Side-chain replacements in a minibinder against a HAD family hydrolase

The binder covers a surface of a HAD family hydrolase made up of one helix, the loop leading into it and several neighboring segments. This surface offers nonpolar side chains and exposed backbone, bordered by histidines and charged residues. The binder is a 64-residue minibinder with two helices. All structures and outcomes here are computed, so however plausible, they remain unmeasured predictions.

Target sequence: MRIAIDIDSTLHHYWDRLSAAALRRFGIELPYEEQFDWGITRLRPEQLTCCIDETHCNEAILAGRPYPGAVEAVNRWAADGHFIHITSHRHERAHPATEQWLQQIGLRFDELYCSFDKVARCREIGIELLIDDSPYNLQAALDHGIRVATIAHPWNQDVCDTEDVVSAADWAELERLLQPLLSGSDRRVA

Starting binder sequence: RTKESLEERLKEYEEAYEKLVKEFNDAIANGDEMTDEEIDKFEFKADFIIQQAAALERYLKRHS

Structure prediction before any mutation:
């Protein structure tokens, strides 16, 4: 199967880095459990861009700690012959540091794509499953007939309640829930 | 946050987006050759700002 996997809040807990930056720079608390919407309403535009610049610099990218079980699950899928496309809502200039991070954590992948148009790329290359935390990316993928799965976060609960979305609390559950889909597909082209 | 403070925040994000687009368009109109890095920084900021504005707008619509 051809699988696209997002990085921030999918392979690692990005929120801790963002919230630490907001608190340090501006004294603004961003409690994870209270982020019920995609919008970060407590930050002004200038504050948001400062925090995003900090959390997407090379040092921040390389410091990411993957969720427990994420690397192992993706590597099992790669070993089973699935095509692994890593997608990131990052500028192309972040590609070298992002690739280095994937190598550091030992994640096997076939392609890395850093862009702001990930669903369009998914369609272009025949992605069959998107794993992403963004309600808007998940809905866009569904609208184009791409299957979707997510790690549950306070900001994506409405999507998690949708029958068309495979949602899990962690990577162990995500892998178990996806097993029927990935085991039933022809992973090899003769 | 109150409904009024969120409406003000939405306006701030919309104005920030308009400012960024104007700065980009002005650079093009002046014949400036923007580096790939400069274009990248604009696209990154503009995208996050417009996504934030869209999220605030959806939130306000659901809670009106």
């Amino acid at each position: 199967m051809r699988i696209a996997i997002d990085i921030d809040s999918t392979l690692h807990h990005y929120w801790d880095r963002l919230s630490a930056a907001a608190l340090r720079r501006f004294g603004i608390e961003l409690p994870y459990e209270e982020q019920f919407d995609w919008g970060i309403t407590r930050l002004r535009p200038e504050q948001l861009t400062c925090c995003i610049d900090e959390t997407h610099c090379n040092e921040a990218i390389l410091a990411g700690r993957p969720y427990p079980g994420a690397v192992e699950a993706v590597n099992r899928w790669a070993a089973d012959g699935h095509f692994i496309h890593i997608t990131s809502h990052r500028h192309e200039r972040a590609h070298p540091a992002t690739e280095q991070w994937l190598q550091q954590i030992g994640l096997r992948f076939d392609e890395l794509y850093c862009s702001f148009d990930k669903v369009a790329r998914c369609r272009e290359i025949g992605i069959e499953l998107l794993i992403d935390d963004s309600p808007y990316n998940l809905q866009a993928a569904l609208d184009h007939g791409i299957r979707v799965a997510t790690i549950a976060h306070p900001w994506n609960q409405d999507v998690c309640d949708t029958e068309d979305v495979v949602s899990a609390a962690d990577w162990a559950e995500l892998e178990r829930l996806l097993q029927p889909l990935l085991s039933g597909s022809d992973r090899r082209v003769a | 946050r109150t409904k009024e403070s969120l409406e003000e925040r939405l306006k701030e994000y919309e104005e920030a987006y308009e400012k960024l687009v104007k700065e980009f368009n002005d650079a093009i109109a002046n014949g400036d050759e923007m580096t790939d890095e400069e274009i990248d920084k604009f696209e990154f900021k503009a995208d996050f700002i417009i996504q934030q504005a869209a999220a605030l707008e959806r939130y306000l619509k659901r809670h009106s």

Each step makes replacements in the best design so far and is compared with it. Residues belong to the binder unless marked as the target's.

1. F48->L and Q51->R alter the second helix, where F48 rests against target I52 and Q51 only grazes target W38 and H89. Predicted affinity is about the same, and the starting design stays. L48 contacts target L48, T49 and I52, while R51 meets target Y136. R58 loses its hydrogen bond and packing with that tyrosine, so gains and losses may cancel.

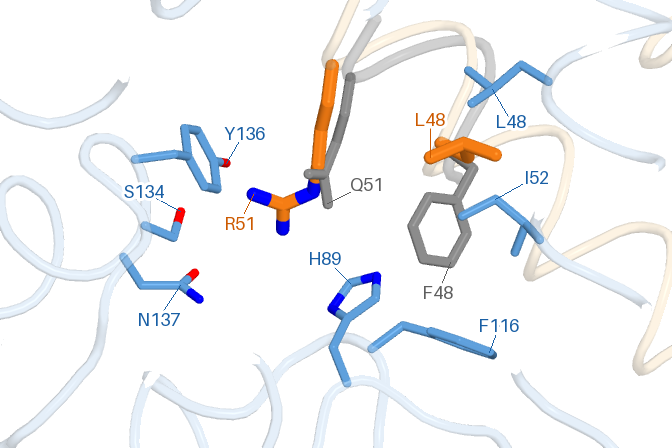
F48->L and Q51->R near target L48, I52, H89 and Y136, with old side chains in gray, new ones in orange and target residues in blue. Only one of the repeated predictions is pictured each time, with dashes for its possible hydrogen bonds; only those that persist from model to model count as bonds in the text.

2. E43->R, F48->Y and R62->P replace residues that respectively touch target F116, touch target I52 and form a salt bridge with target D37. The variant scores about level with the starting design and is set aside. R43 and Y48 keep the same partners, but P62 has none, and the hydrogen bond from D40 to target H91 disappears. These polar links may contribute little in this setting.

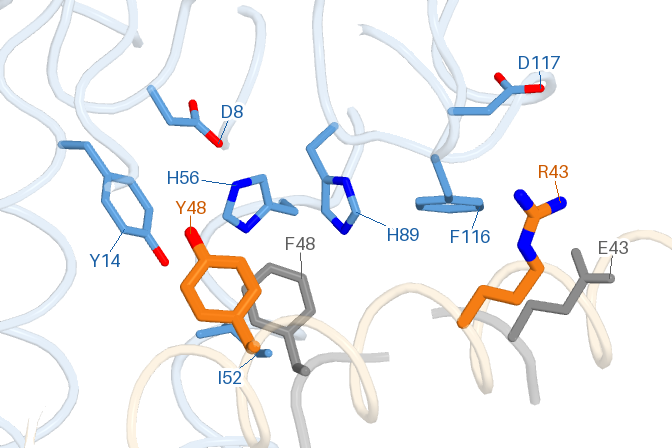
F48->Y and E43->R with target I52, H56, H89 and F116.

3. K19->A removes a lysine with no lasting target contact, and A55->G removes a methyl group lying against target W38. The pair underperforms in silico and is dropped. G55 only skims target G39 and Y136. Lost packing and glycine's tendency to destabilize helices are plausible causes, although an effect of K19->A cannot be excluded.

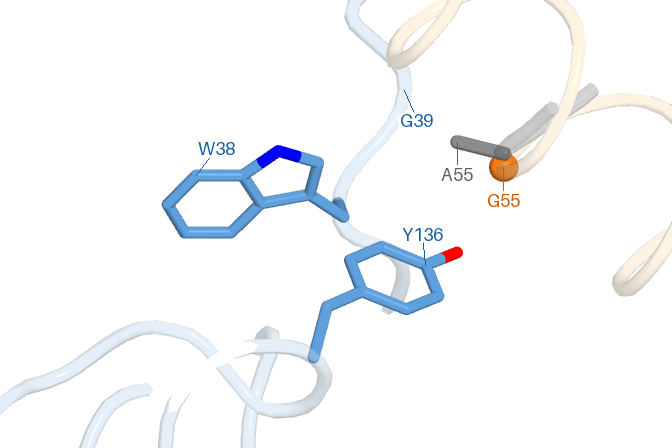
A55->G beside target W38, G39 and Y136.

4. L6->Y, E12->R and D36->S are made together. E12 forms a salt bridge with target R44 and touches target P45, whereas L6 has no stable partner and D36 brushes target R93. Predicted affinity falls, and none is kept. Y6 and S36 make no steady contact, R12 places its positive charge against target R44, and R9 loses its hydrogen bond to the backbone of target L43. Turning an attraction into a repulsion is the likeliest cause.

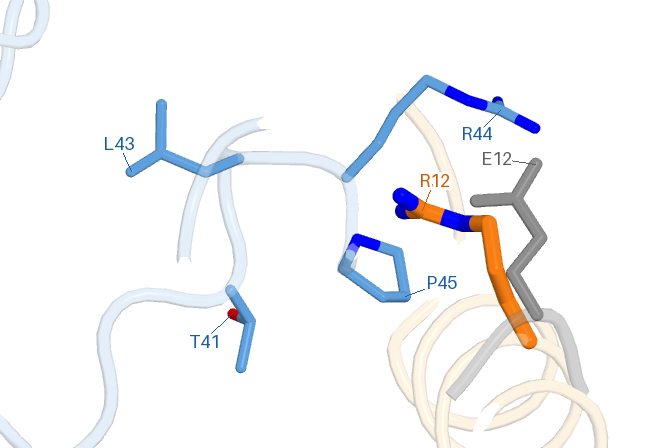
E12->R with target T41, L43, R44 and P45.

5. Q52->N shortens a side chain that lies against target G39, I40 and L48. Predicted affinity is essentially unchanged, so the starting design remains. N52 still touches target G39 and L48 and forms a hydrogen bond to the backbone of target I40. The new bond may simply compensate for the shorter chain's reduced packing.

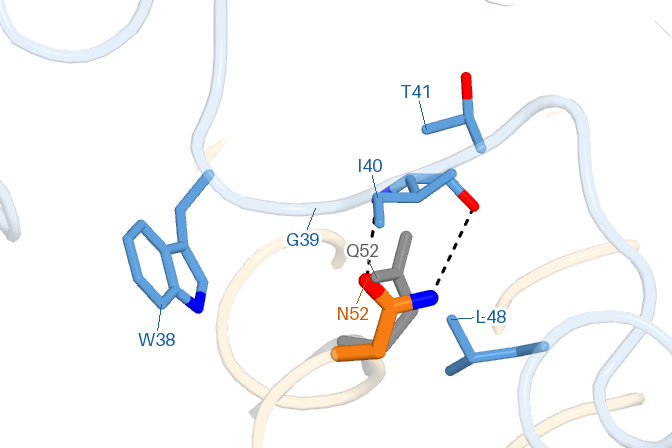
Q52->N among target G39, I40, T41 and L48.

6. F44->L replaces a ring touching target I52, H56 and F116, and D47->E lengthens an acid that hydrogen-bonds to target H89 and touches target F116. This variant outperforms the starting design in silico and becomes the best design so far. L44 retains target I52 and H56, E47 adds packing against target H89, and F48 now reaches target H56. A smaller nonpolar residue beside a longer acid may fit this patch more closely, but their contributions are not separated.

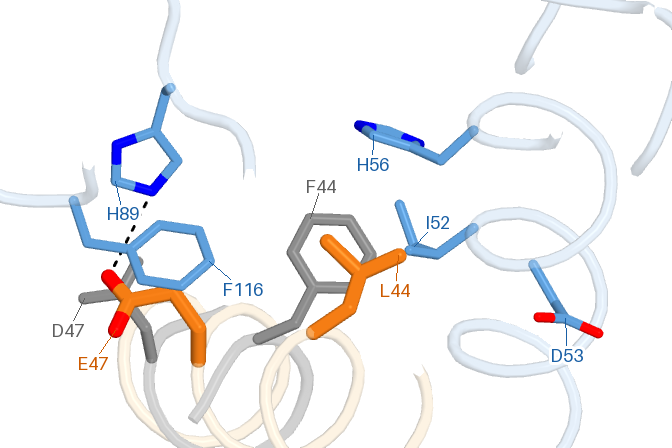
F44->L and D47->E with target I52, H56, H89 and F116.

7. R1->Q changes the first residue, which has no regular target contact, and Q52->N again shortens the glutamine, here touching target I40 and L48. Predicted affinity rises, and both replacements are carried forward. Q1 finds no steady partner, N52 touches only target I40, and R62 loses its salt bridge with target D37. These contacts do not explain the gain. Since Q52->N alone is neutral in step 5, either R1->Q or the altered background may matter.

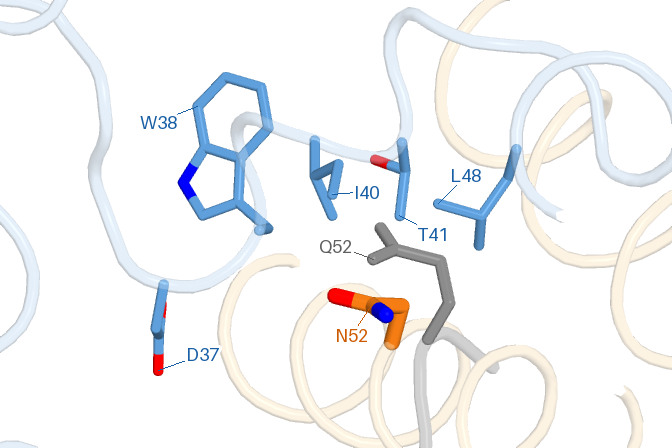
Q52->N beside target W38, I40, T41 and L48.

8. A16->F puts an aromatic ring on the first helix, where alanine touches only target P45. The replacement is computed to be favorable and is retained. F16 spreads across target P45, E46 and T49. Elsewhere, I49 gains target P45 and both Q1 and L6 reach target T41, while L6 leaves target W38 and R9 loses contacts with target T41 and R42. The ring probably helps by covering helix surface beyond the reach of a methyl group.

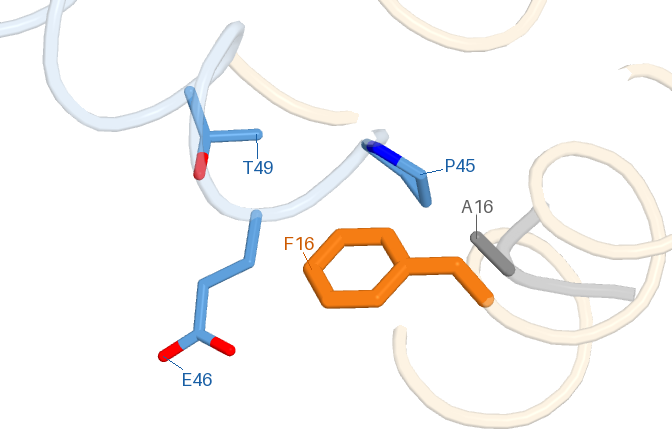
A16->F with target P45, E46 and T49.

9. D40->E, K45->H and A53->I all fall on the second helix. D40 hydrogen-bonds to target H91 and pairs with target R93, K45 leans on target T49, and A53 has no lasting contact. Predicted affinity increases, and all three are adopted. E40 keeps the salt bridge but not the hydrogen bond, H45 adds a hydrogen bond to target D53, and I53 stays off the interface. K41 also gains a salt bridge with target D53, and R9 regains a bond to the backbone of target R42. Engaging the target's aspartate may account for the gain, though no replacement is isolated.

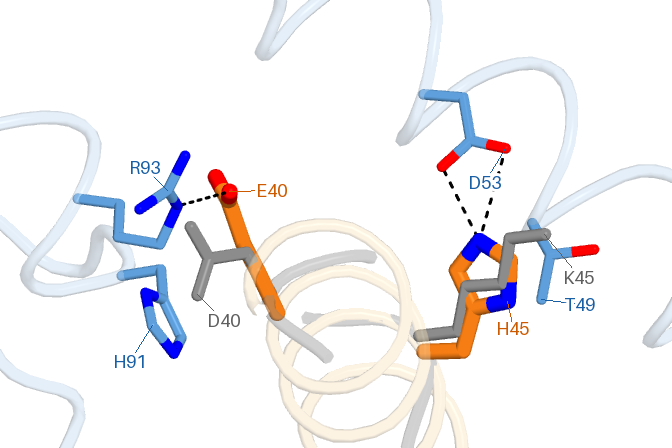
D40->E and K45->H with target T49, D53, H91 and R93.

10. K41->R changes the residue paired with target D53, and E57->R reverses a charge that has no steady target partner. The result is a near tie in silico, and neither is adopted. R41 forms the same salt bridge and R57 remains unengaged, which probably leaves the interface much as it was.

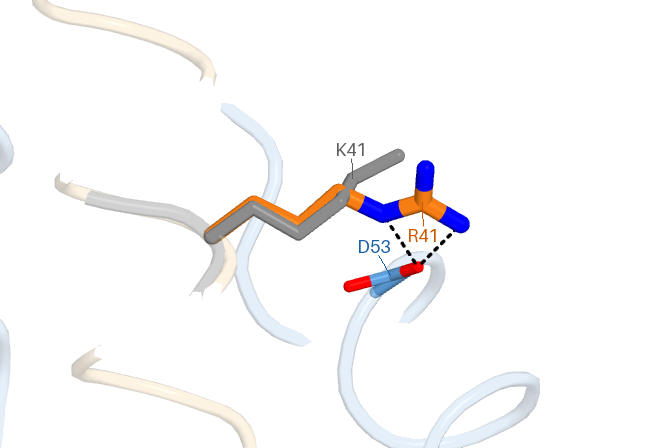
K41->R beside target D53.

11. K41->R is now made alone, again replacing the lysine that bridges to target D53. Predicted affinity holds steady, and lysine stays. Arginine preserves the bridge, suggesting that either positive side chain serves here.

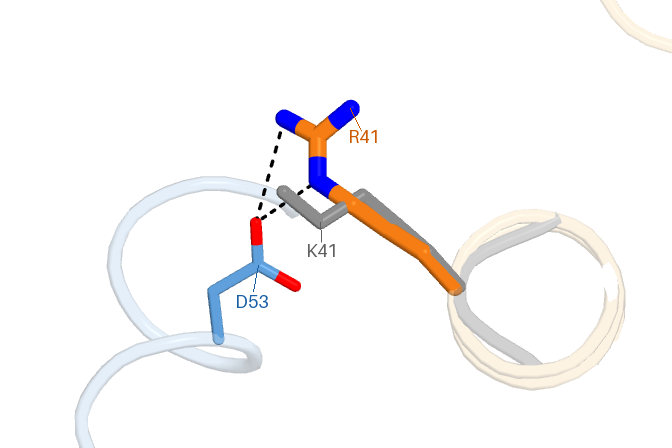
Target D53 and the binder's K41->R replacement.

12. A29->E and A54->E add acids at positions without stable target contacts, while K41->R once more exchanges the partner of target D53. The variant scores on a par with the best design so far and is not retained. The salt bridge persists and neither glutamate engages the target, so the added charge appears to be tolerated without benefit.

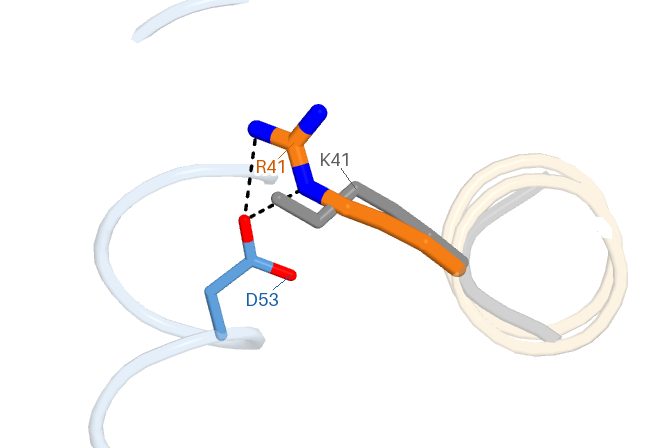
The K41->R replacement shown with target D53.

13. F48->L removes a ring that now touches target I52, H56 and H89, and A55->R enlarges a residue in faint contact with target D37 and G39. Predicted affinity decreases, and the pair is discarded. L48 keeps only target I52, and R55 lies against target D37. D36 loses its salt bridge with target R93, and N52 its hydrogen bond to the backbone of target I40. The ring may matter more than in step 1, before it reached the histidines, but the bulky arginine could also shift the binder.

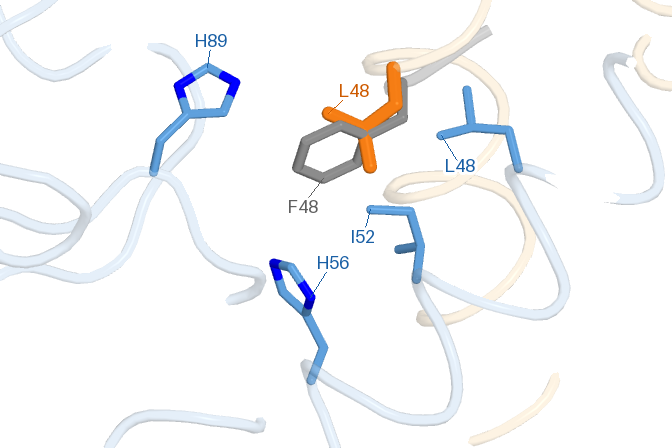
F48->L with target L48, I52, H56 and H89.

14. E12->Q, E40->D and N52->V alter three polar sites. E12 pairs with target R44, E40 pairs with target R93, and N52 bonds to the backbone of target I40 while touching target G39 and L48. The combination is computed to be unfavorable and is not kept. D40 retains its salt bridge and adds a hydrogen bond to target H91, but Q12 and V52 make only marginal contact. The lost charge pair and backbone bond are the likelier causes, the former in keeping with step 4.

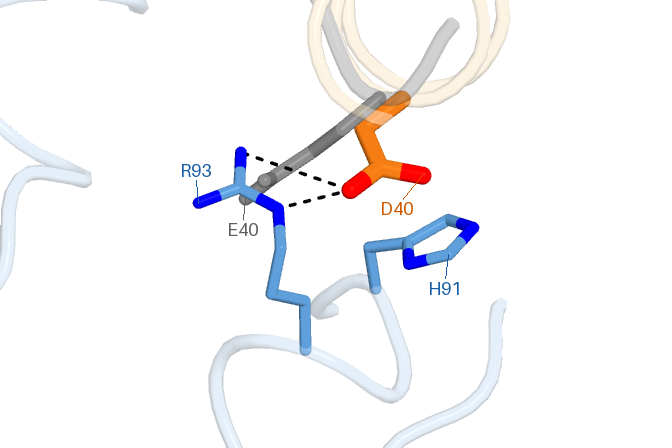
E40->D beside target H91 and R93.

15. Q1->E, F16->M and F48->L are combined. Q1 lightly touches target T41 and R42, F16 covers target P45, E46 and T49, and F48 meets target I52, H56 and H89. The variant scores far below the best design so far and is dropped. E1 has no steady contact, M16 misses target T49, and L48 misses both histidines. L44 also loses target H56, and I49 loses target T49. Removing both rings probably loosens packing along both binder helices, although the new charge at position 1 may contribute.

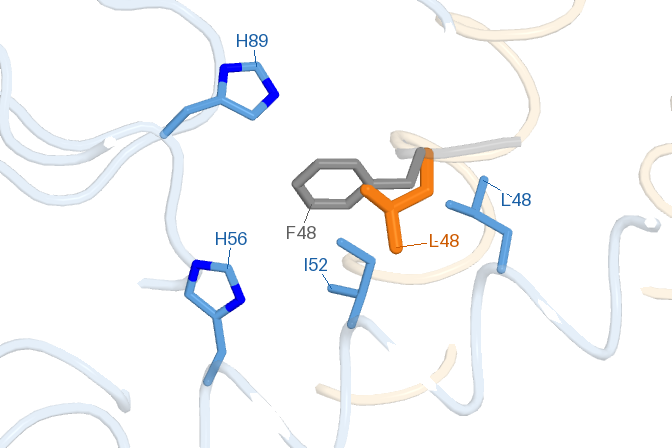
F48->L shown against target L48, I52, H56 and H89.

16. Y13->E and F16->W change neighboring rings on the first helix. Y13 hydrogen-bonds to the backbone of target L43 and nestles against target L43, R44, P45 and L48, while F16 spans target P45, E46 and T49. Predicted affinity falls, and neither is carried forward. E13 touches only target P45, and both W16 and I49 miss target T49. R9 and E12 also lose contacts, though F48 and N52 gain some. Losing the tyrosine is a likely cause, and tryptophan may also fit less well than phenylalanine.

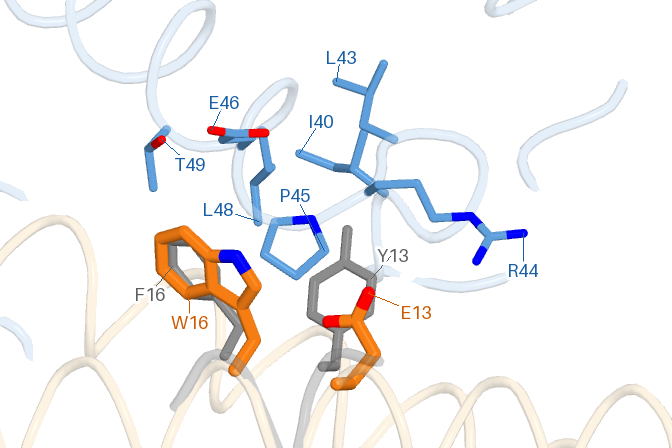
Y13->E and F16->W with target L43, R44, P45, E46, L48 and T49.

The best design overall comes from step 9 and carries R1->Q, A16->F, D40->E, F44->L, K45->H, D47->E, Q52->N and A53->I. It scores far above the starting design, and its interface is predicted with confidence.

Final binder sequence: QTKESLEERLKEYEEFYEKLVKEFNDAIANGDEMTDEEIEKFELHAEFIIQNIAALERYLKRHS

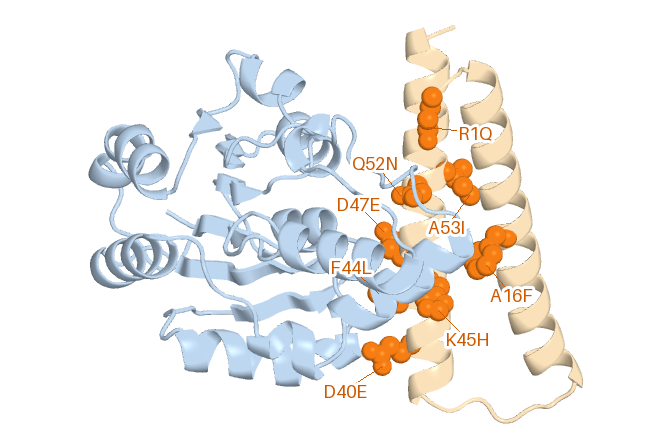
The final complex, with the target in pale blue, the binder in pale orange and side chains that differ from the start as orange spheres.

The predictions favor a binder that covers the target helix with aromatic and aliphatic side chains. F16, over target P45, E46 and T49, has the clearest support because it is introduced alone. Y13 combines packing with a backbone hydrogen bond, while L44 and F48 cover target I52 and H56, and I49 meets target P45 and T49.

Around this core, the predictions favor complementary polar groups, although the evidence comes mostly from combined replacements and modelled contacts. These are acids at position 12 for target R44, at 36 and 40 for target R93 and at 47 for target H89, with H45 and either lysine or arginine at 41 for target D53. R9 and N52 bond to the target loop's backbone, and R58 and R62 pair with target D37. Features of the variants that underperform in silico are best avoided: loss of the acid at 12, glutamate at 13, methionine or tryptophan at 16, valine at 52, glycine or arginine at 55, and leucine at 48 once the ring there reaches the target's histidines.